The binder covered a patch of strands, loops and a short stretch of helix on TssJ, an outer membrane lipoprotein of the type VI secretion system, here from Desulfuromonadia. The patch offered aliphatic and aromatic side chains, with polar and charged groups among them.

Target sequence: MKRRAALLLYVSAIASLCSCTSTPKATPPLDWGYEKEAISVTLKGDPQLNLFQKSPHALVACLYQLRDPNAFNQFRTEPDGLTKLLECGRFDPGVATAKRMVIQPGQEVNESLDRAEGARYVGFVAGYYRLDKDRSARLYTIPSVEETKGFLSRTKLVKPGRLDMKLLLGPQEIQDVTEETEKP

Starting minibinder, 72 residues: EEEEEEEEEEEEEEEVMKGWSPERRYLFLKFRAIDAAARKNPELADIIFDFVNSNKLSKEELRSLRKAVRKL

The predicted pose of the binder on its target:
Amino acid sequence: MKRRAALLLYVSAIASLCSCTSTPKATPPLDWGYEKEAISVTLKGDPQLNLFQKSPHALVACLYQLRDPNAFNQFRTEPDGLTKLLECGRFDPGVATAKRMVIQPGQEVNESLDRAEGARYVGFVAGYYRLDKDRSARLYTIPSVEETKGFLSRTKLVKPGRLDMKLLLGPQEIQDVTEETEKP
Amino acid sequence: EEEEEEEEEEEEEEEVMKGWSPERRYLFLKFRAIDAAARKNPELADIIFDFVNSNKLSKEELRSLRKAVRKL
């Protein structure tokens, strides 16, 4: 009786441990809360930036932090949708922030931005005089990173990562892109 | 001489904007005014941007604003 009861408890304990070990792939809910200086933006304006009628010009750009990318992607593809995006406003409830920028030919801009509450994506639109949906807008996913924490290094945590955006603003198009891009 | 160059610029702009929607034309002229301000300094570009966004200007008013900015 004691041996059979002990064996049943031991087998139950082993099964529970195996079950727990086989389920740690479940990621905890990501906390996309506000975080200071989580987005690094480097913009390099070409010396021939916004080339129009044989001369360079200043470039208006809008940087959006987005909870949801769908409206940004929809405006990118609609007739005159880029015109709406270039107002640098809250074009959708999913816009967490909108930042206006004016970049000069040959200018380098370096900014460290706080990630807004709920922001999962960064949309960038540049107001080239030759405006084009494929050349004048980009969308970036703010990455998540996996860290192993806790005793025995068996706890996997997934948290929002840092986004480093490095863009070369060419004469008539956004050229260099950051590491992660999701295309519509 | 300045008036003649401005008239040529405006004629070239009308050719560039040919076939564009009213919204696209407005954006273009707004950016021309902001560009003129940016040539002076970045702070003026921000001021002009805010002014244009806070006030609905006609095409003629946008062009007049650009001319005034260039004289600063």
């Amino acid at each position: 009786m004691k041996r059979r009861a002990a064996l049943l408890l031991y087998v139950s304990a082993i099964a529970s441990l195996c079950s727990c070990t086989s389920t740690p792939k479940a990621t905890p809910p990501l906390d996309w809360g506000y975080e200071k200086e989580a987005i690094s933006v480097t913009l390099k304006g070409d010396p021939q930036l916004n080339l129009f009628q044989k001369s360079p010009h200043a470039l208006v750009a809008c940087l959006y932090q987005l909870r949801d990318p769908n409206a940004f992607n929809q405006f990118r593809t609609e007739p005159d949708g880029l015109t709406k995006l270039l107002e640098c406003g809250r074009f959708d409830p999913g816009v967490a922030t909108a930042k206006r920028m004016v970049i000069q030919p040959g200018q380098e801009v370096n900014e460290s931005l706080d990630r807004a509450e709920g922001a999962r994506y960064v949309g960038f639109v540049a107001g080239y005089y030759r405006l084009d949906k494929d050349r004048s807008a980009r969308l970036y996913t703010i990455p998540s990173v996996e860290e192993t924490k806790g005793f025995l290094s068996r706890t996997k945590l997934v948290k929002p990562g840092r986004l480093d955006m490095k863009l070369l603003l060419g004469p008539q198009e956004i050229q260099d892109v950051t590491e992660e891009t999701e295309k519509p | 001489e300045e008036e003649e160059e401005e008239e040529e610029e405006e004629e070239e702009e009308e050719e560039v904007m040919k076939g564009w929607s009213p919204e696209r034309r407005y954006l273009f002229l707004k950016f021309r005014a902001i560009d003129a301000a940016a040539r002076k300094n970045p702070e003026l570009a921000d001021i002009i941007f805010d002014f244009v966004n806070s006030n609905k200007l006609s095409k003629e008013e946008l062009r007049s604003l650009r001319k005034a900015v260039r004289k600063l």

The binder's second helix laid L27, F28, F31 and I34 against target residues F52, V60, T83, L86, G127 and Y129, while its third helix met V60 and R100 on the target's strands. All structures were computed, and the effect of each change was judged from a model's assessment of the predicted interface, with nothing measured. Each trial altered the template, meaning the best design so far, and its changes were kept only if it outperformed that template.

Trial 1, R24->K/F49->V/D50->Q, underperformed the starting design in silico. In the third helix, F49 had lain against target V60 and R100, but the smaller valine reached only R100. Neutral Q50 gave up a salt bridge to that arginine, and K24 lost the hydrogen bond to the backbone of target Y129. Any of these losses could have contributed.

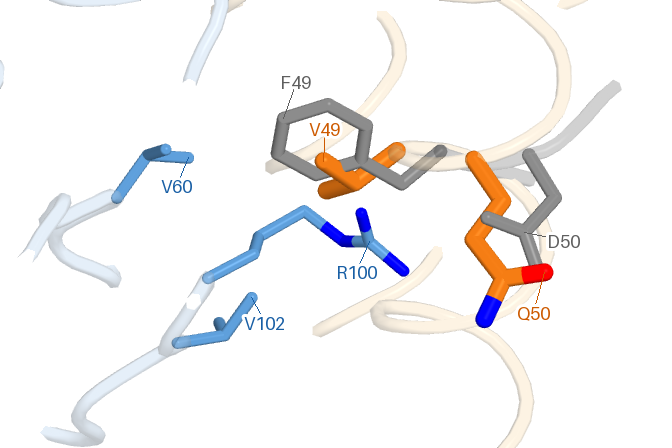
F49->V/D50->Q beside target V60, R100 and V102, with old side chains in gray, new ones in orange and target residues in blue. The close-ups each come from a single predicted structure, whose polar contacts are dashed; the text goes by what most predictions agree on, which may be fewer bonds.

Trial 2 introduced V16->I/F28->V/R39->K and also underperformed. I16 added a contact with target Q53, and V28 still touched target F52 and Y129, though with less surface to offer their rings. K39 lost arginine's hydrogen bonds to target H57 and the P56 backbone, plausibly because a single amino group cannot span acceptors as a guanidinium group can.

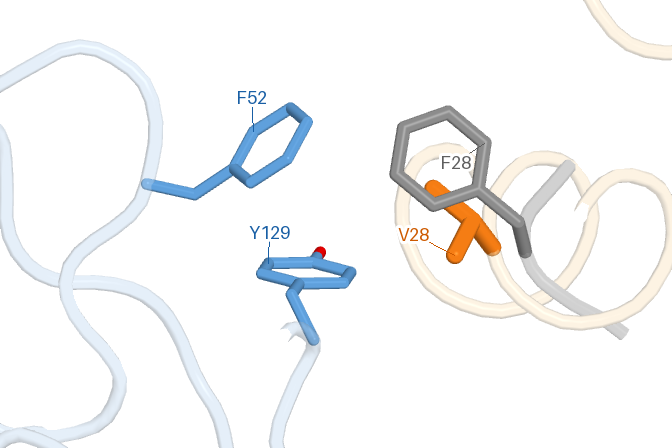
F28->V with target F52 and Y129.

With E12->Y/R24->I/F49->D, trial 3 underperformed by a wide margin in silico. The binder could not be placed reliably, so there were no new contacts to read. Aspartate put a charge where a ring had covered target V60, and isoleucine had no side-chain donor for the target's Y129 backbone, both possible costs.

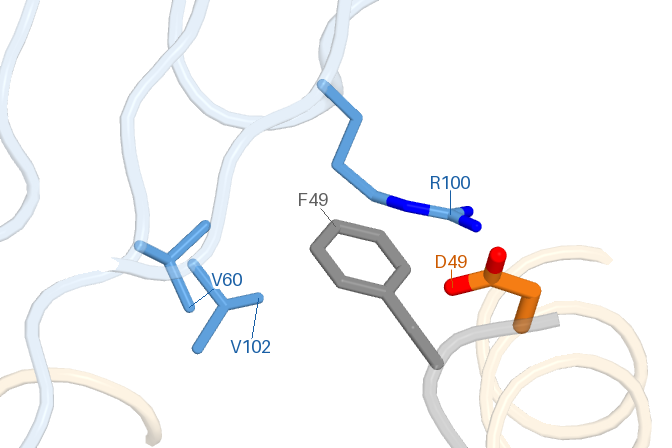
F49->D overlaid on the template's pose, near target V60, R100 and V102.

The changes of trial 4, L27->F/F28->W/R39->M, underperformed the template. Both enlarged side chains in the second helix kept their partners, and F27 also reached target L131. However, binder R24 lost its hold on target Y129 and L131, and M39 replaced hydrogen bonds with simple packing against target H57 and A58. The extra bulk may have displaced neighboring contacts.

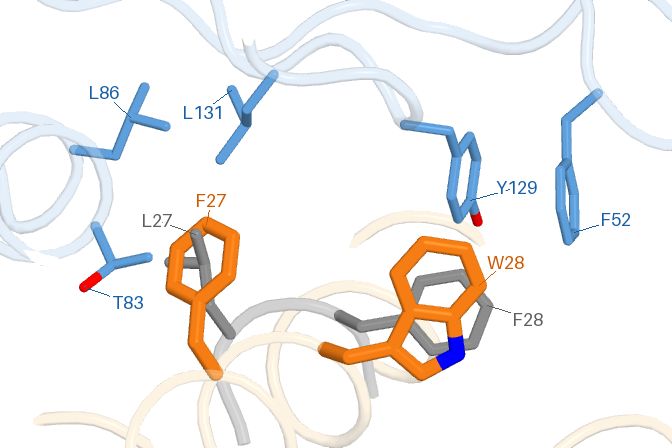
L27->F/F28->W among target F52, T83, L86, Y129 and L131.

Trial 5, D35->Y/D46->W/F49->W/D50->Q, greatly underperformed in silico. Binder D35 had hydrogen-bonded to target H57, Y129 and the A58 backbone, whereas tyrosine merely rested on A58. The tryptophans found new contacts, but both salt bridges to target R100 disappeared and the binder shifted. Added nonpolar surface apparently did not compensate for the lost polar pairings.

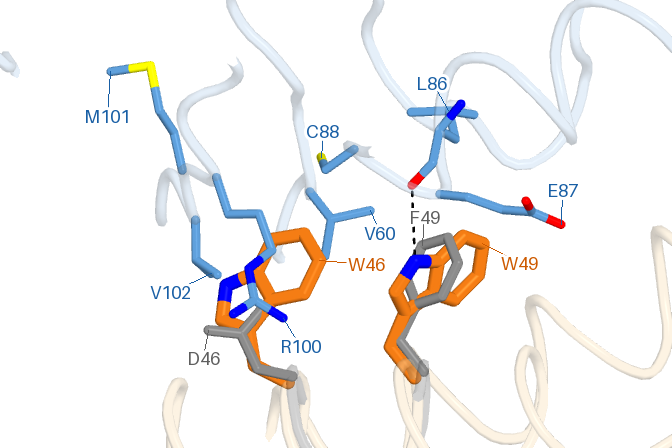
D46->W/F49->W with target V60, L86, C88, R100 and M101, the old binder overlaid on the new pose.

In trial 6, E12->Q/L27->K/F31->Q/R39->D underperformed severely, and no dependable binding arrangement emerged. In the template, L27 had covered target T83 and L86, and F31 had sat against target V60, L86 and G127. Burying charged or polar groups on such a surface strips them of water with little in return, a likely problem here, although R39's hydrogen-bond donor was removed too.

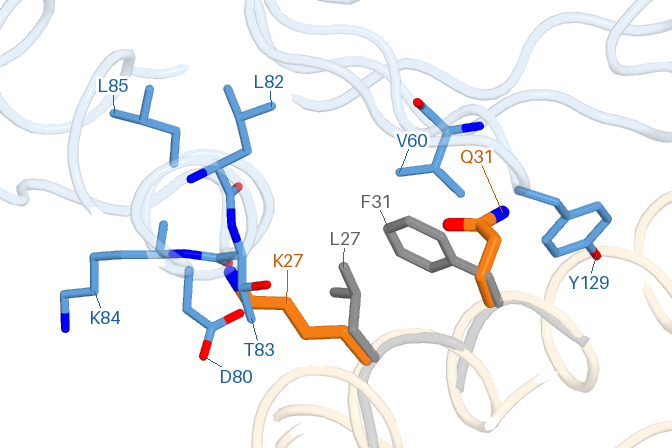
F31->Q/L27->K overlaid on the template's pose, near target V60, D80, T83 and Y129.

Trial 7 combined L27->Q/F31->I/A38->L and likewise underperformed heavily in silico, without a trustworthy pose. Position 27 again became polar, the flat ring at 31 became a branched chain, and leucine added bulk where the binder's backbone had bonded to target Q104. Their separate effects could not be told apart.

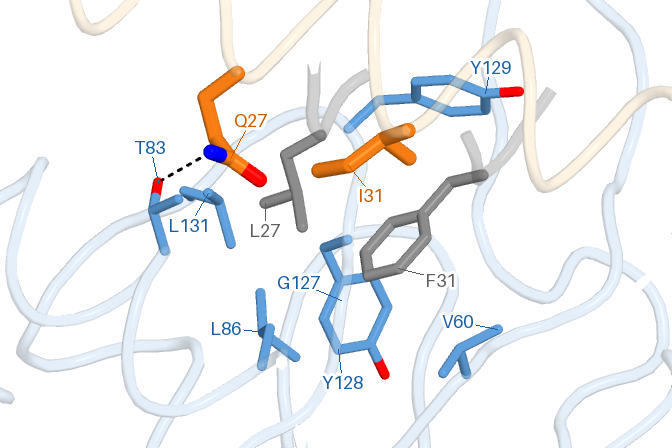
F31->I/L27->Q with target V60, T83, L86, G127 and Y129.

Trial 8, E23->F/R32->Q/D46->P/F49->V, underperformed by a large margin. F23 removed a negative charge from beside target D80, but Q32 scarcely reached target Y129, and V49 again lost target V60. P46 gave up a salt bridge to target R100 and, lacking a backbone NH, may also have disturbed the third helix.

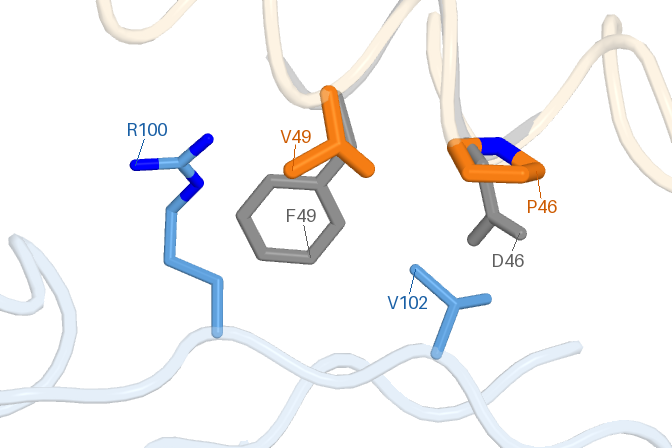
F49->V/D46->P beside target R100 and V102, the old binder overlaid on the new pose.

For trial 9, L27->H/R32->N/F49->D, the result was strong underperformance in silico. D49 formed a salt bridge with target R100, and N32 a hydrogen bond with target Y129. Yet position 49 no longer covered target V60, and binder F31 slipped off target L86 and G127. The new polar bonds seemed a poor exchange for that packing.

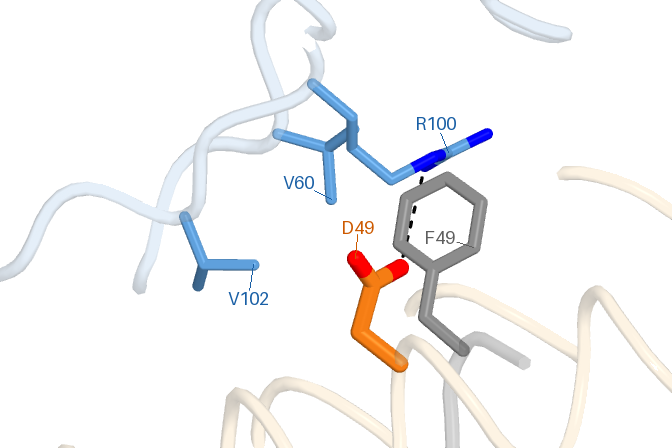
F49->D with target V60, R100 and V102.

Trial 10, W20->Y/F31->M/D50->E/N53->G, outperformed the template in silico. Flexible, nonpolar M31 kept target V60 and G127 and lay against Y129 in place of L86. The longer E50 preserved its salt bridge to target R100, although binder D46 lost its own. Binder I34 gained target V102, and F49 gained target C88 and M101, while positions 20 and 53 still only grazed the surface. Closer seating on the strands may explain the gain, but no single change could be credited. All four entered the template.

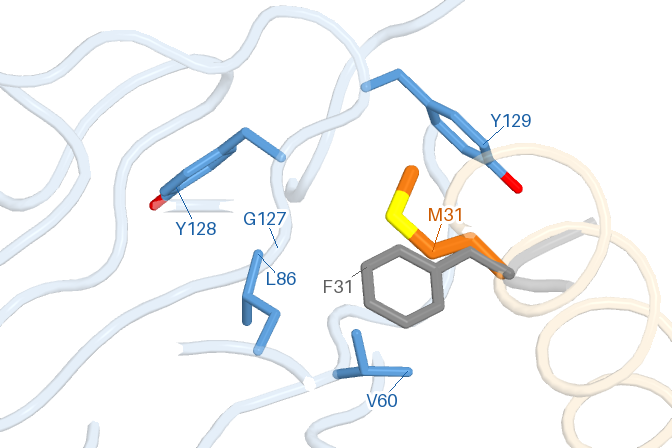
F31->M among target V60, L86, G127, Y128 and Y129.

Trial 11 made F28->W/D35->S/A45->L/G53->Q and markedly underperformed the new template, yielding no reliable pose. Serine was probably too short to reproduce D35's hydrogen bonds with target H57, A58 and Y129. Leucine may also have crowded the spot where the binder's small A45 had met target V102.

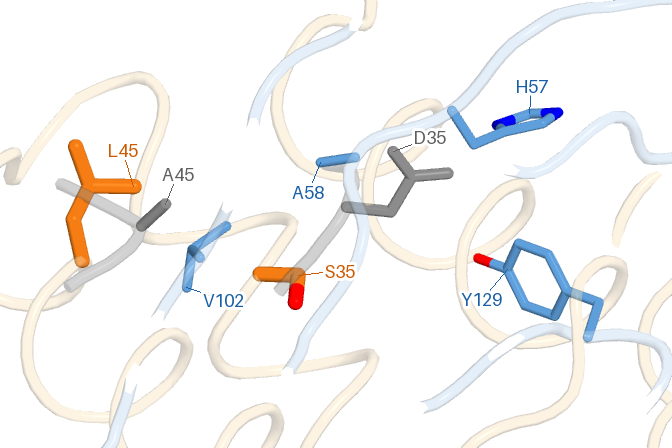
D35->S/A45->L overlaid on the template's pose, near target H57, A58, V102 and Y129.

In trial 12, V16->A/E23->Y/R24->F roughly matched the template in silico. A16 still touched target F52. Y23 replaced an acid near target D80 with a ring that lay along D80, T83 and K84 and hydrogen-bonded to E87. F24 traded the bond to target Y129's backbone for packing on that residue. This end of the second helix seemed tolerant, but the added contacts brought no net gain, and the changes were not kept.

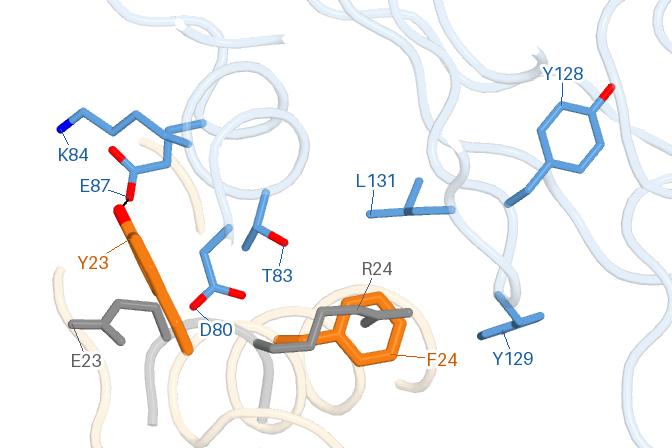
R24->F/E23->Y with target D80, T83, K84, E87, Y129 and L131.

Trial 13, Y20->I/S21->K/L27->N/F49->W, underperformed substantially. In the binder's loop, K21 lost serine's hydrogen bond to target D80 and formed no salt bridge in its place. Polar N27 kept target T83 but lost L86. W49 remained on the strands and bonded to the backbone of target L86, but left C88 and M101. The damage may thus have been spread over several sites.

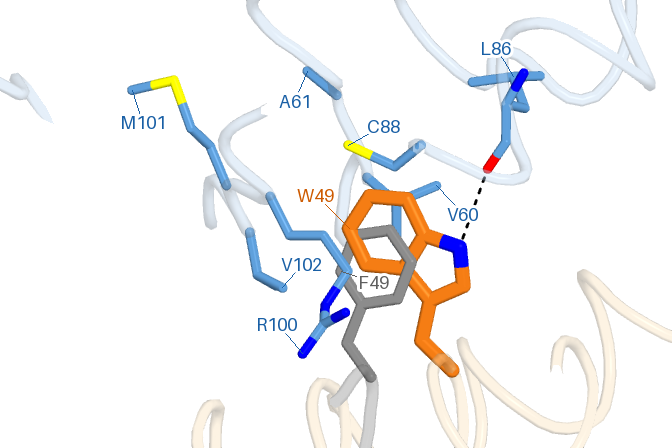
F49->W among target V60, A61, L86, C88, R100, M101 and V102.

The set R32->Y/I34->N/D46->S/F49->S, trial 14, underperformed drastically in silico, and the binder's placement was uncertain. I34 and F49 had together covered target V60 and V102. Making both polar presumably removed much of the hydrophobic surface that seated the binder on the strands.

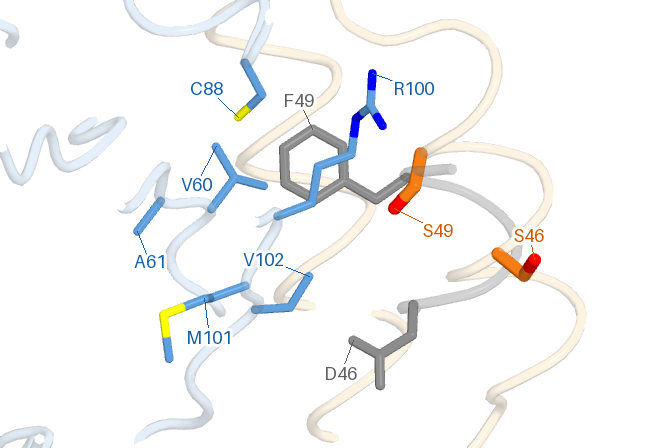
F49->S/D46->S overlaid on the template's pose, near target V60, C88, R100, M101 and V102.

Trial 15, E23->Y/L27->Y/R39->I/G53->S, underperformed the template. Y27 kept leucine's partners and added hydrogen bonds to the backbone of target G127 and Y128. Further along the helix, however, I39 lost target H57, I34 lost target V102, and A38 lost target Q104. A larger residue near one end may have eased the other end away, though the change at 39 could also have been responsible.

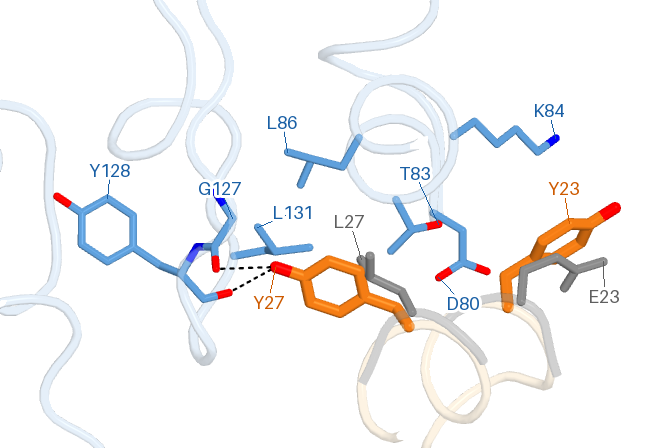
L27->Y/E23->Y with target D80, T83, K84, L86, G127, Y128 and L131.

With E23->K/R24->Q/R32->K, trial 16 ran about level with the template in silico and was not carried forward. K23 touched target D80 and T83 without forming a salt bridge, and K32 stayed on target Y129. Q24 lost the bond to that tyrosine's backbone, but binder Y20 supplied one, perhaps compensating. Removing the like-charge pairing at position 23 again came with no evident benefit.

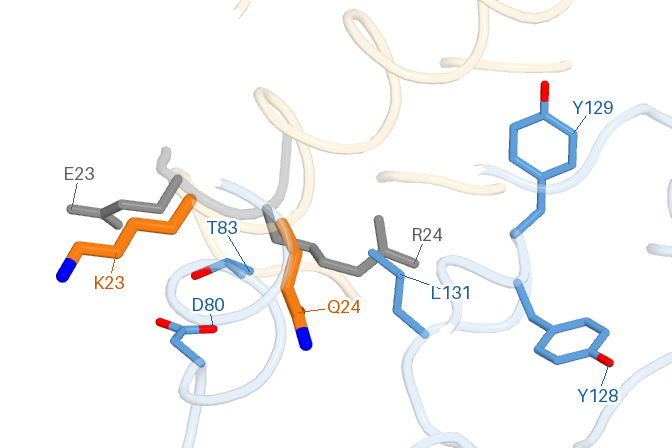
R24->Q/E23->K beside target D80, T83, Y128, Y129 and L131.

Trial 17 applied R24->L/I34->M/D35->S/F49->M and underperformed by a wide margin, with no credible pose to inspect. The methionines kept positions 34 and 49 nonpolar but altered the shapes facing target V60 and V102. As in trial 11, serine replaced the binder's hydrogen-bonding D35, a recurring suspect that was never tested alone.

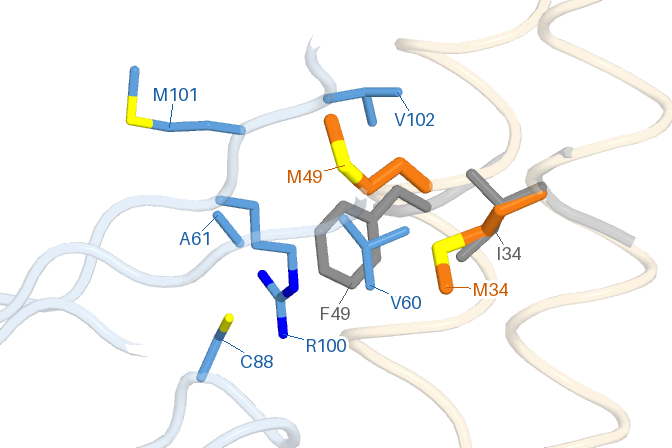
F49->M/I34->M overlaid on the template's pose, near target V60, C88, R100, M101 and V102.

Trial 18, F28->Y/I34->V/N55->V, outperformed the template in silico. Y28 kept an aromatic ring against target F52 and Y129, the smaller V34 still covered target V60 and V102, and V55, in a loop, made no lasting contact. Binder P42 now met target Q104 as A38 lost its bond there, while E50 packed against target R100 and the backbone of G53 hydrogen-bonded to it. The third helix may have settled closer, but the contacts did not reveal which change was responsible. All three were kept.

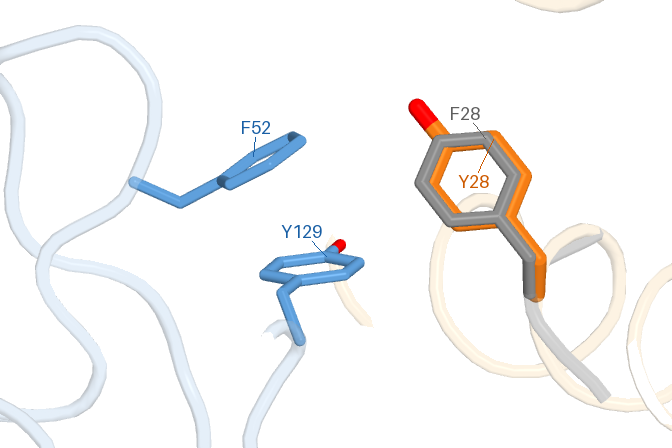
F28->Y with target F52 and Y129.

The best design overall came from trial 18, carried W20->Y/F28->Y/F31->M/I34->V/D50->E/N53->G/N55->V, and outperformed the start in silico with a confidently predicted interface.

Final sequence: EEEEEEEEEEEEEEEVMKGYSPERRYLYLKMRAVDAAARKNPELADIIFEFVGSVKLSKEELRSLRKAVRKL

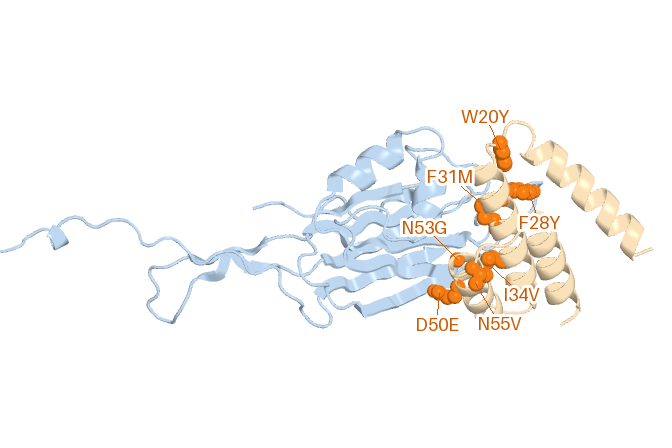
The whole final complex, with the target in pale blue, the binder in pale orange and side chains that differ from the start as orange spheres.

The predictions favored a binder with closely fitted nonpolar side chains, although every preference was inferred from changes made in groups. On the second helix, this meant leucine at 27 for target T83 and L86, phenylalanine or tyrosine at 28 for target F52 and Y129, methionine at 31 for target G127 and Y129, and valine or isoleucine at 34 for target V60 and V102. On the third, it meant a small alanine at 45 and phenylalanine at 49, spread across target V60, C88 and R100 to V102.

The favored polar anchors were binder D35, bonded to target H57, A58 and Y129, and an acid at 50 paired with target R100. Binder positions 23 and 24 accepted quite different side chains. By contrast, every trial that replaced binder L27, D35, R39 or F49 underperformed. The predictions argued against putting polar groups on the hydrophobic face, enlarging residues 27 or 49, and giving up the polar anchors for extra bulk.